Designing a minibinder against a Nostoc carrier domain-containing protein

The target was a carrier domain-containing protein from Nostoc sp. CENA543, or possibly one domain of it.

Target sequence: MGLDAVELIMGWEKAFGMEITDDEAVTLQTPQMVINLFSAKLGASKTSVGVCPTMRVYYCVRQAIHQVTGLQCREIKLNSNLRNLLPKRNFQETLSEVFSALNLQKPRSFGVGVDMFFKPLTVKDLVNWITAHYPGHFMSKEELWTVWQVSSIVRAVIRDVTGVTHFNDAHDFYHIGIN

Starting binder sequence: NDFGDVDMEEFLEFMKGVDKPDSLNESEEELVKKVFSNFDIEEIYFLGVDLDKAKEVYKIYVK

Computed backbone of the complex, before any changes:
């Protein structure tokens, strides 16, 4: 495993608050194996009753953008370019206001630098980043982990670390271009 | 709520239970068409639906 593998392991450990041992890490060849590992560690329920983390975050982000900008829900789509939704003159300040409306603090690095100049920063990118970095923020204290929640977070970390967005959970990381 | 007039929780529960798309009743087909008028397949996958299932249900929308 290359540089992505180290960042993935660290990202999953941080997202779930659980350590992956070296012996466990060498066995993780597919997203499904990671999902299975963390589901076991967390005692996650196999029921599909519950709220998908990415959907929950998406609705919260839409509400936050609506609150900050006055834009209507139909104007705030997953593929919407944040630079078009938020005022260019005050983009970083307005983005920080969006994070504040979510009861989060925008990290200094988000929305700055290479990603802004080489590809659009979309609502989907924001939703995925929040899901990967703050997966528990939108869960209640009483909410039990489900396999569905674990799978969503595992995928969000892969997207965030590697930029690969189209993969099957059963595909070997090497085959989907993750090194 | 006002987030696109689509009940995604209803859709996700439907997707968990669907075996074969060509056996859907009228209300199920209407739900699918409503969802795909607001979201494409990749967005549905992003929101937690299995990609292969999303592709199968998408065929109803394109007819």
């Amino acid at each position: 495993m290359g540089l992505d593998a180290v960042e993935l392991i660290m990202g999953w450990e941080k997202a779930f608050g659980m350590e992956i041992t070296d012996d466990e890490a060498v066995t993780l060849q597919t997203p499904q194996m990671v999902i299975n590992l963390f589901s076991a560690k967390l005692g996650a329920s196999k029921t599909s009753v519950g709220v998908c983390p990415t959907m929950r975050v998406y609705y919260c982000v839409r509400q936050a953008i609506h609150q900050v900008t006055g834009l209507q829900c139909r104007e705030i789509k997953l593929n919407s370019n944040l630079r078009n939704l938020l005022p260019k003159r005050n983009f970083q300040e307005t983005l920080s206001e969006v994070f504040s409306a979510l009861n989060l603090q925008k990290p200094r690095s988000f929305g700055v630098g290479v990603d802004m100049f080489f590809k659009p920063l979309t609502v989907k990118d924001l939703v995925n980043w929040i899901t990967a970095h703050y997966p528990g923020h939108f869960m209640s204290k009483e909410e039990l982990w489900t396999v569905w929640q674990v799978s969503s977070i595992v995928r969000a970390v892969i997207r965030d670390v590697t930029g690969v967005t189209h993969f099957n959970d059963a595909h070997d990381f090497y085959h989907i271009g993750i090194n | 709520n006002d987030f696109g007039d689509v009940d995604m929780e209803e859709f996700l529960e439907f997707m968990k239970g669907v075996d074969k798309p060509d056996s859907l009743n009228e209300s199920e087909e209407e739900l699918v068409k409503k969802v795909f008028s607001n979201f494409d397949i990749e967005e549905i996958y992003f929101l937690g639906v299995d990609l292969d299932k999303a592709k199968e249900v998408y065929k109803i929308y394109v007819k």

Every structure and binding outcome here was predicted from a modelled interface, not measured.

The first variant carried L12K, in helix 1 of the binder, where Leu12 lay against the target's Met55 and Trp148. Introducing it lowered predicted affinity relative to the starting design, which remained the reference for comparison. The variant could not be placed reliably on the target, but a charged lysine probably suited these nonpolar neighbours less well than leucine.

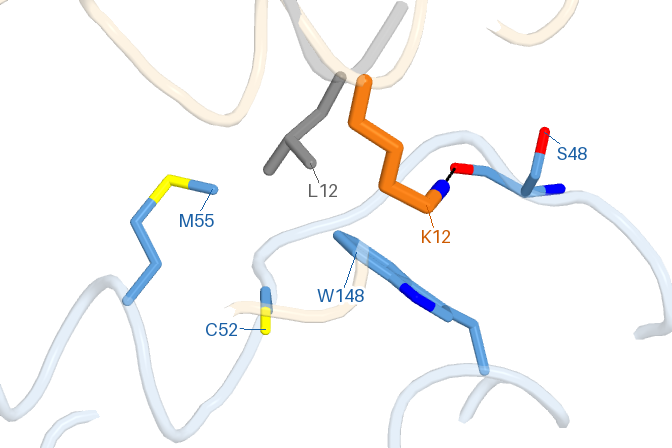
L12K, with the old side chain in gray, the new one in orange and target residues Ser48, Cys52, Met55 and Trp148 in blue. Here and below, any dashes link polar atoms that lie close in one sampled model; only those that persist from model to model count as bonds in the text.

G17V replaced Gly17, a helix 1 residue without lasting target contacts. When this edit was made, the binder was predicted to bind far better, and the variant became the reference. Val17 had no stable contact either, but the binder shifted. Its Val6 gained a backbone hydrogen bond to target Tyr59 and its Phe11 settled against target Met55, while its Phe3 stopped packing against target Arg62 and its Leu12 and Lys16 left target Trp148. The benefit was presumably indirect, with valine altering how helix 1 sat.

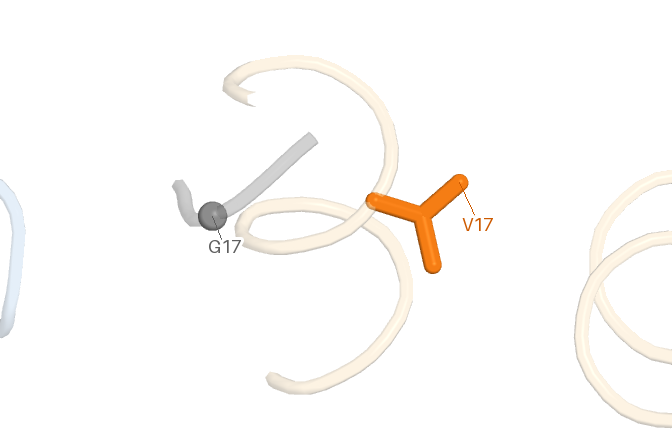
G17V, with the old binder laid onto the new pose and no target residue near enough to draw.

M15F changed Met15 of helix 1, which rested on the target's Trp148. With this edit, the binder was expected to bind far less tightly. No dependable bound structure emerged, though the rigid phenyl ring may have fitted poorly where a flexible chain could adapt.

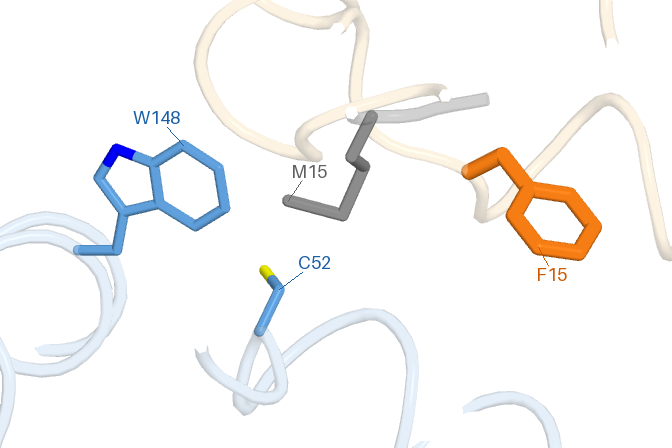
M15F laid onto the earlier design's pose, with target Cys52 and Trp148.

In helix 3, L47Q replaced a leucine nestled among the target's Thr54, Met55, Tyr58 and Leu78. Introducing it sharply lowered predicted affinity. The position of the binder became uncertain, plausibly because burying a polar amide in this largely hydrophobic patch was costly.

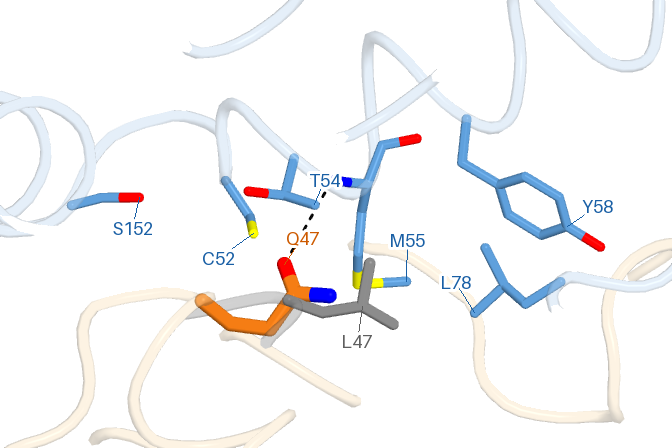
L47Q among target Thr54, Met55, Tyr58 and Leu78.

L47R put arginine in place of the same leucine, on the same patch. When it was made, the binder was predicted to bind far worse. Arg47 touched target Cys52 and Thr54 in a shifted pose, and although new contacts formed elsewhere, binder Phe39, Glu43 and Phe46 lost their packing against target Tyr58, Leu78 and Thr54, respectively. The patch apparently could not accommodate a long, charged side chain.

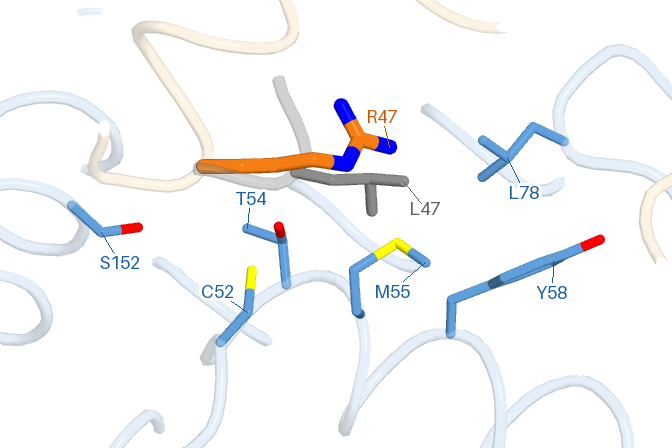
L47R with target Cys52, Thr54, Met55, Tyr58 and Leu78.

D5R reversed the charge of Asp5, in the binder's opening loop, which formed a salt bridge with target Arg62 and lay against target Arg74. With this edit, the binder was expected to bind much less tightly. Its new contacts could not be established, but repulsion between Arg5 and the two target arginines was a likely cause.

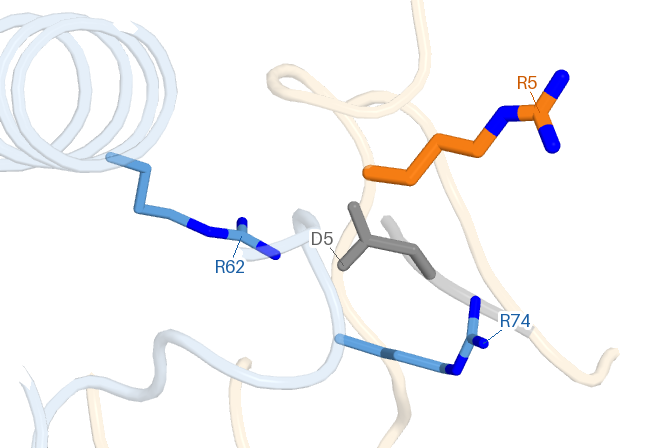
D5R beside target Arg62 and Arg74.

G48R added a side chain in the loop after helix 3, where Gly48 only grazed the target's Cys52 and Arg155. Introducing it greatly reduced predicted affinity. Arg48 packed against target Trp148, Ser152 and Arg155, hydrogen bonded to Ser151 and formed a salt bridge with Asp169. However, its positive charge sat near that of Arg155, and binder Phe46 lost its packing on target Thr54. These costs, perhaps with the loss of glycine's backbone freedom, seemed to outweigh the added contacts.

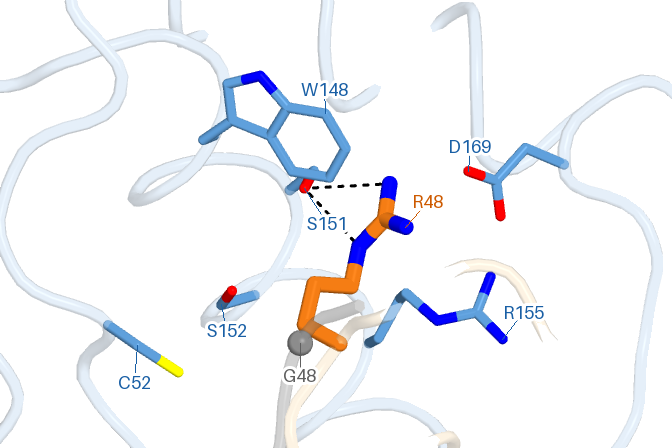
G48R with target Trp148, Ser151, Ser152, Arg155 and Asp169.

D5S exchanged the aspartate beside target Arg62 and Arg74 for a small, neutral residue. When this edit was made, the binder was predicted to bind far worse, and its placement was again unresolved. Since serine brought no repelling charge, the result suggested that the aspartate's salt bridge was valuable in itself.

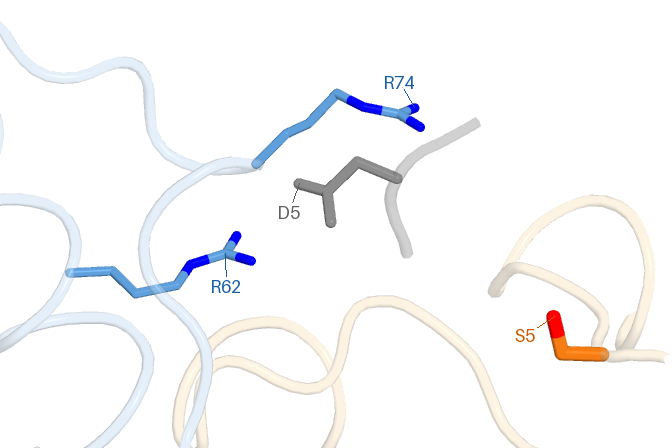
D5S laid onto the earlier design's pose, with target Arg62 and Arg74.

I44L altered Ile44 of helix 3, which had no persistent contact with the target. With this edit, the binder was expected to bind more tightly, and G17V/I44L became the reference. Leu44 also made no lasting contact, but binder Phe46 gained a backbone hydrogen bond to target Thr54, while binder Tyr45 lost its bond to the backbone of target Phe167. Leucine generally suits helices better than isoleucine and may have adjusted helix 3, although the contacts alone did not explain the gain.

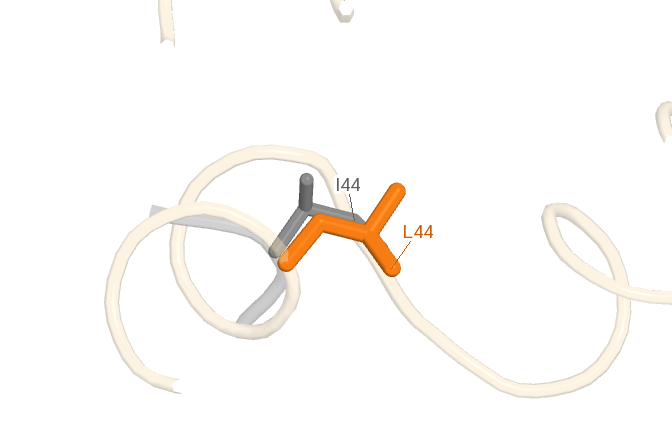
I44L, with no target residue close enough to be shown.

F11M replaced the helix 1 ring that leaned on the target's Met55 and Tyr59. Introducing it left predicted affinity about the same, so the reference kept Phe11. Met11 touched both of those residues, while binder Leu12 moved from target Met55 to Val51 and binder Met15 reached Met55. Hydrophobic bulk seemed to matter more here than aromaticity.

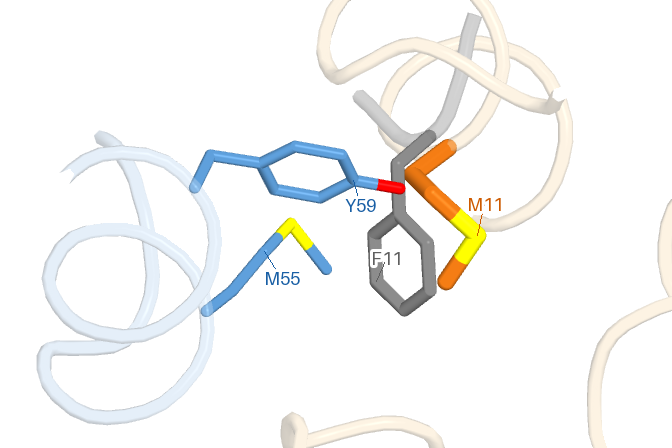
F11M against target Met55 and Tyr59.

D5Y returned to Asp5, still paired with target Arg62 and resting on Arg74. When this edit was made, the binder was predicted to bind worse. Tyr5 kept the Arg74 contact but lost the salt bridge, and binder Val6 gained a backbone hydrogen bond to Arg62. These interactions probably made up only partly for the missing negative charge.

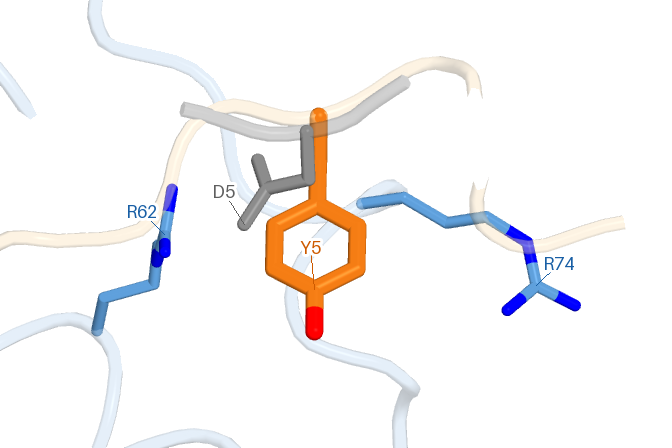
D5Y beside target Arg62 and Arg74.

Y45F removed the hydroxyl from Tyr45 of helix 3, which both hydrogen bonded to and lay against target Arg155. With this edit, the binder was expected to bind about as tightly, and the reference stood. Phe45 preserved the packing without the hydrogen bond, implying that the bond added little.

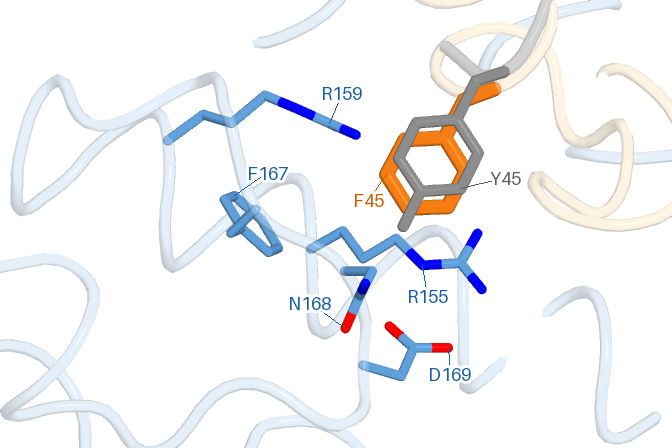
Y45F with target Arg155, Arg159, Phe167 and Asp169.

M15R changed Met15 of helix 1, which in the current reference had no stable target contact. Introducing it roughly maintained predicted affinity, and it was not carried forward. Arg15 hydrogen bonded to the backbone of target Ser48 and Gly50 and lay against Trp148. Its flexibility may explain why it was tolerated where phenylalanine, in an earlier reference, was not, while the cost of shedding water may have offset the new bonds.

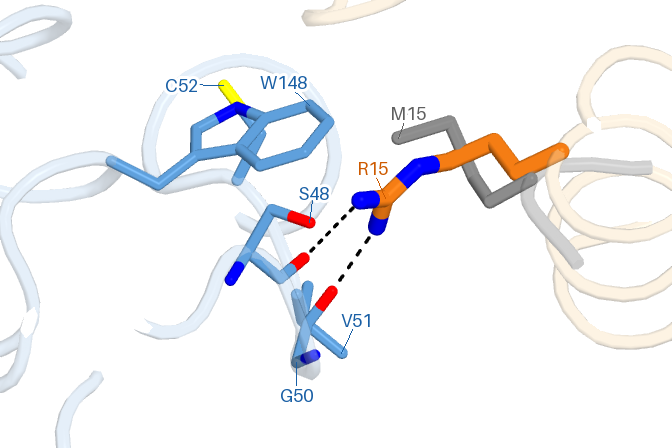
M15R with target Ser48, Gly50 and Trp148.

D7E lengthened Asp7, a binder loop residue that just brushed target Tyr59. When it was made, the binder was predicted to bind about equally well, leaving the reference unchanged. Glu7 formed a salt bridge with target Arg62, perhaps to little effect because binder Asp5 already paired with that arginine.

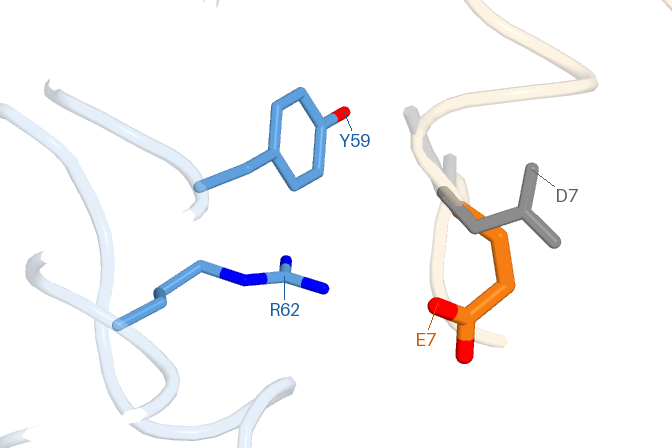
D7E near target Tyr59 and Arg62.

L47I substituted an isomer for Leu47 of helix 3, then packed against the target's Met55, Tyr58 and Leu78. With this edit, the binder was expected to bind far less tightly. Ile47 reached only Met55. Although binder Met8 gained target Arg56, binder Asp5 and Phe11 parted from target Arg74 and Tyr59, respectively, and binder Phe46 lost its backbone bond to target Thr54. The patch appeared to need leucine's shape as well as its hydrophobicity.

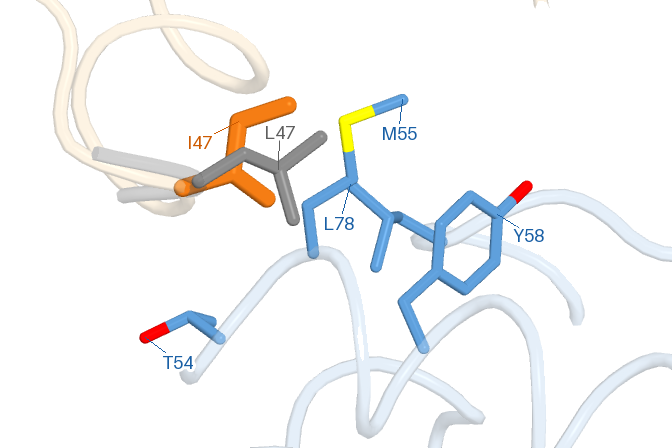
L47I among target Thr54, Met55, Tyr58 and Leu78.

E42Q neutralized Glu42 of helix 3, which hydrogen bonded to target His166. Introducing it kept predicted affinity about level, and the reference retained glutamate. Gln42 made no lasting target contact, so the bond was probably dispensable.

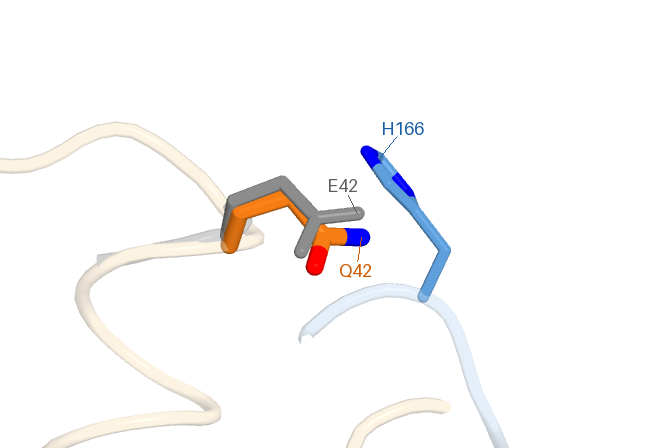
E42Q beside target His166.

The best design overall was G17V/I44L, which had a confidently modelled interface and was predicted to bind far better than the start.

Final binder sequence: NDFGDVDMEEFLEFMKVVDKPDSLNESEEELVKKVFSNFDIEELYFLGVDLDKAKEVYKIYVK

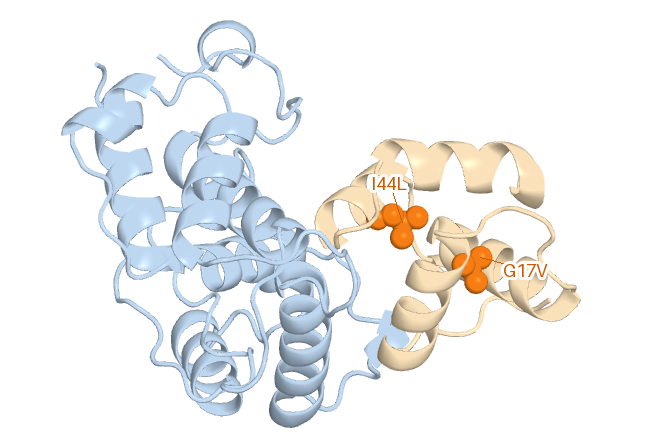
The final complex, with the target in pale blue, the binder in pale orange and the side chains changed by G17V/I44L as orange spheres.

For this target, the predictions favored hydrophobic cover over its Met55, Tyr58, Tyr59 and Leu78, together with a negative charge beside its Arg62 and Arg74. In the binder, that meant leucine specifically at position 47, aspartate at 5, leucine rather than lysine at 12, and either phenylalanine or methionine at 11. Binder Met8, Phe39, Glu43 and Phe46 also packed into the modelled interface, though no edit tested them. Both improvements came from binder residues without stable target contacts, Val17 and Leu44.

The predictions disfavored polar, charged or beta-branched residues at binder position 47, loss of the acid at 5, phenylalanine at 15 and arginine at 48. Polar contacts added at 7 and 15, or removed at 42 and 45, made little difference to predicted binding.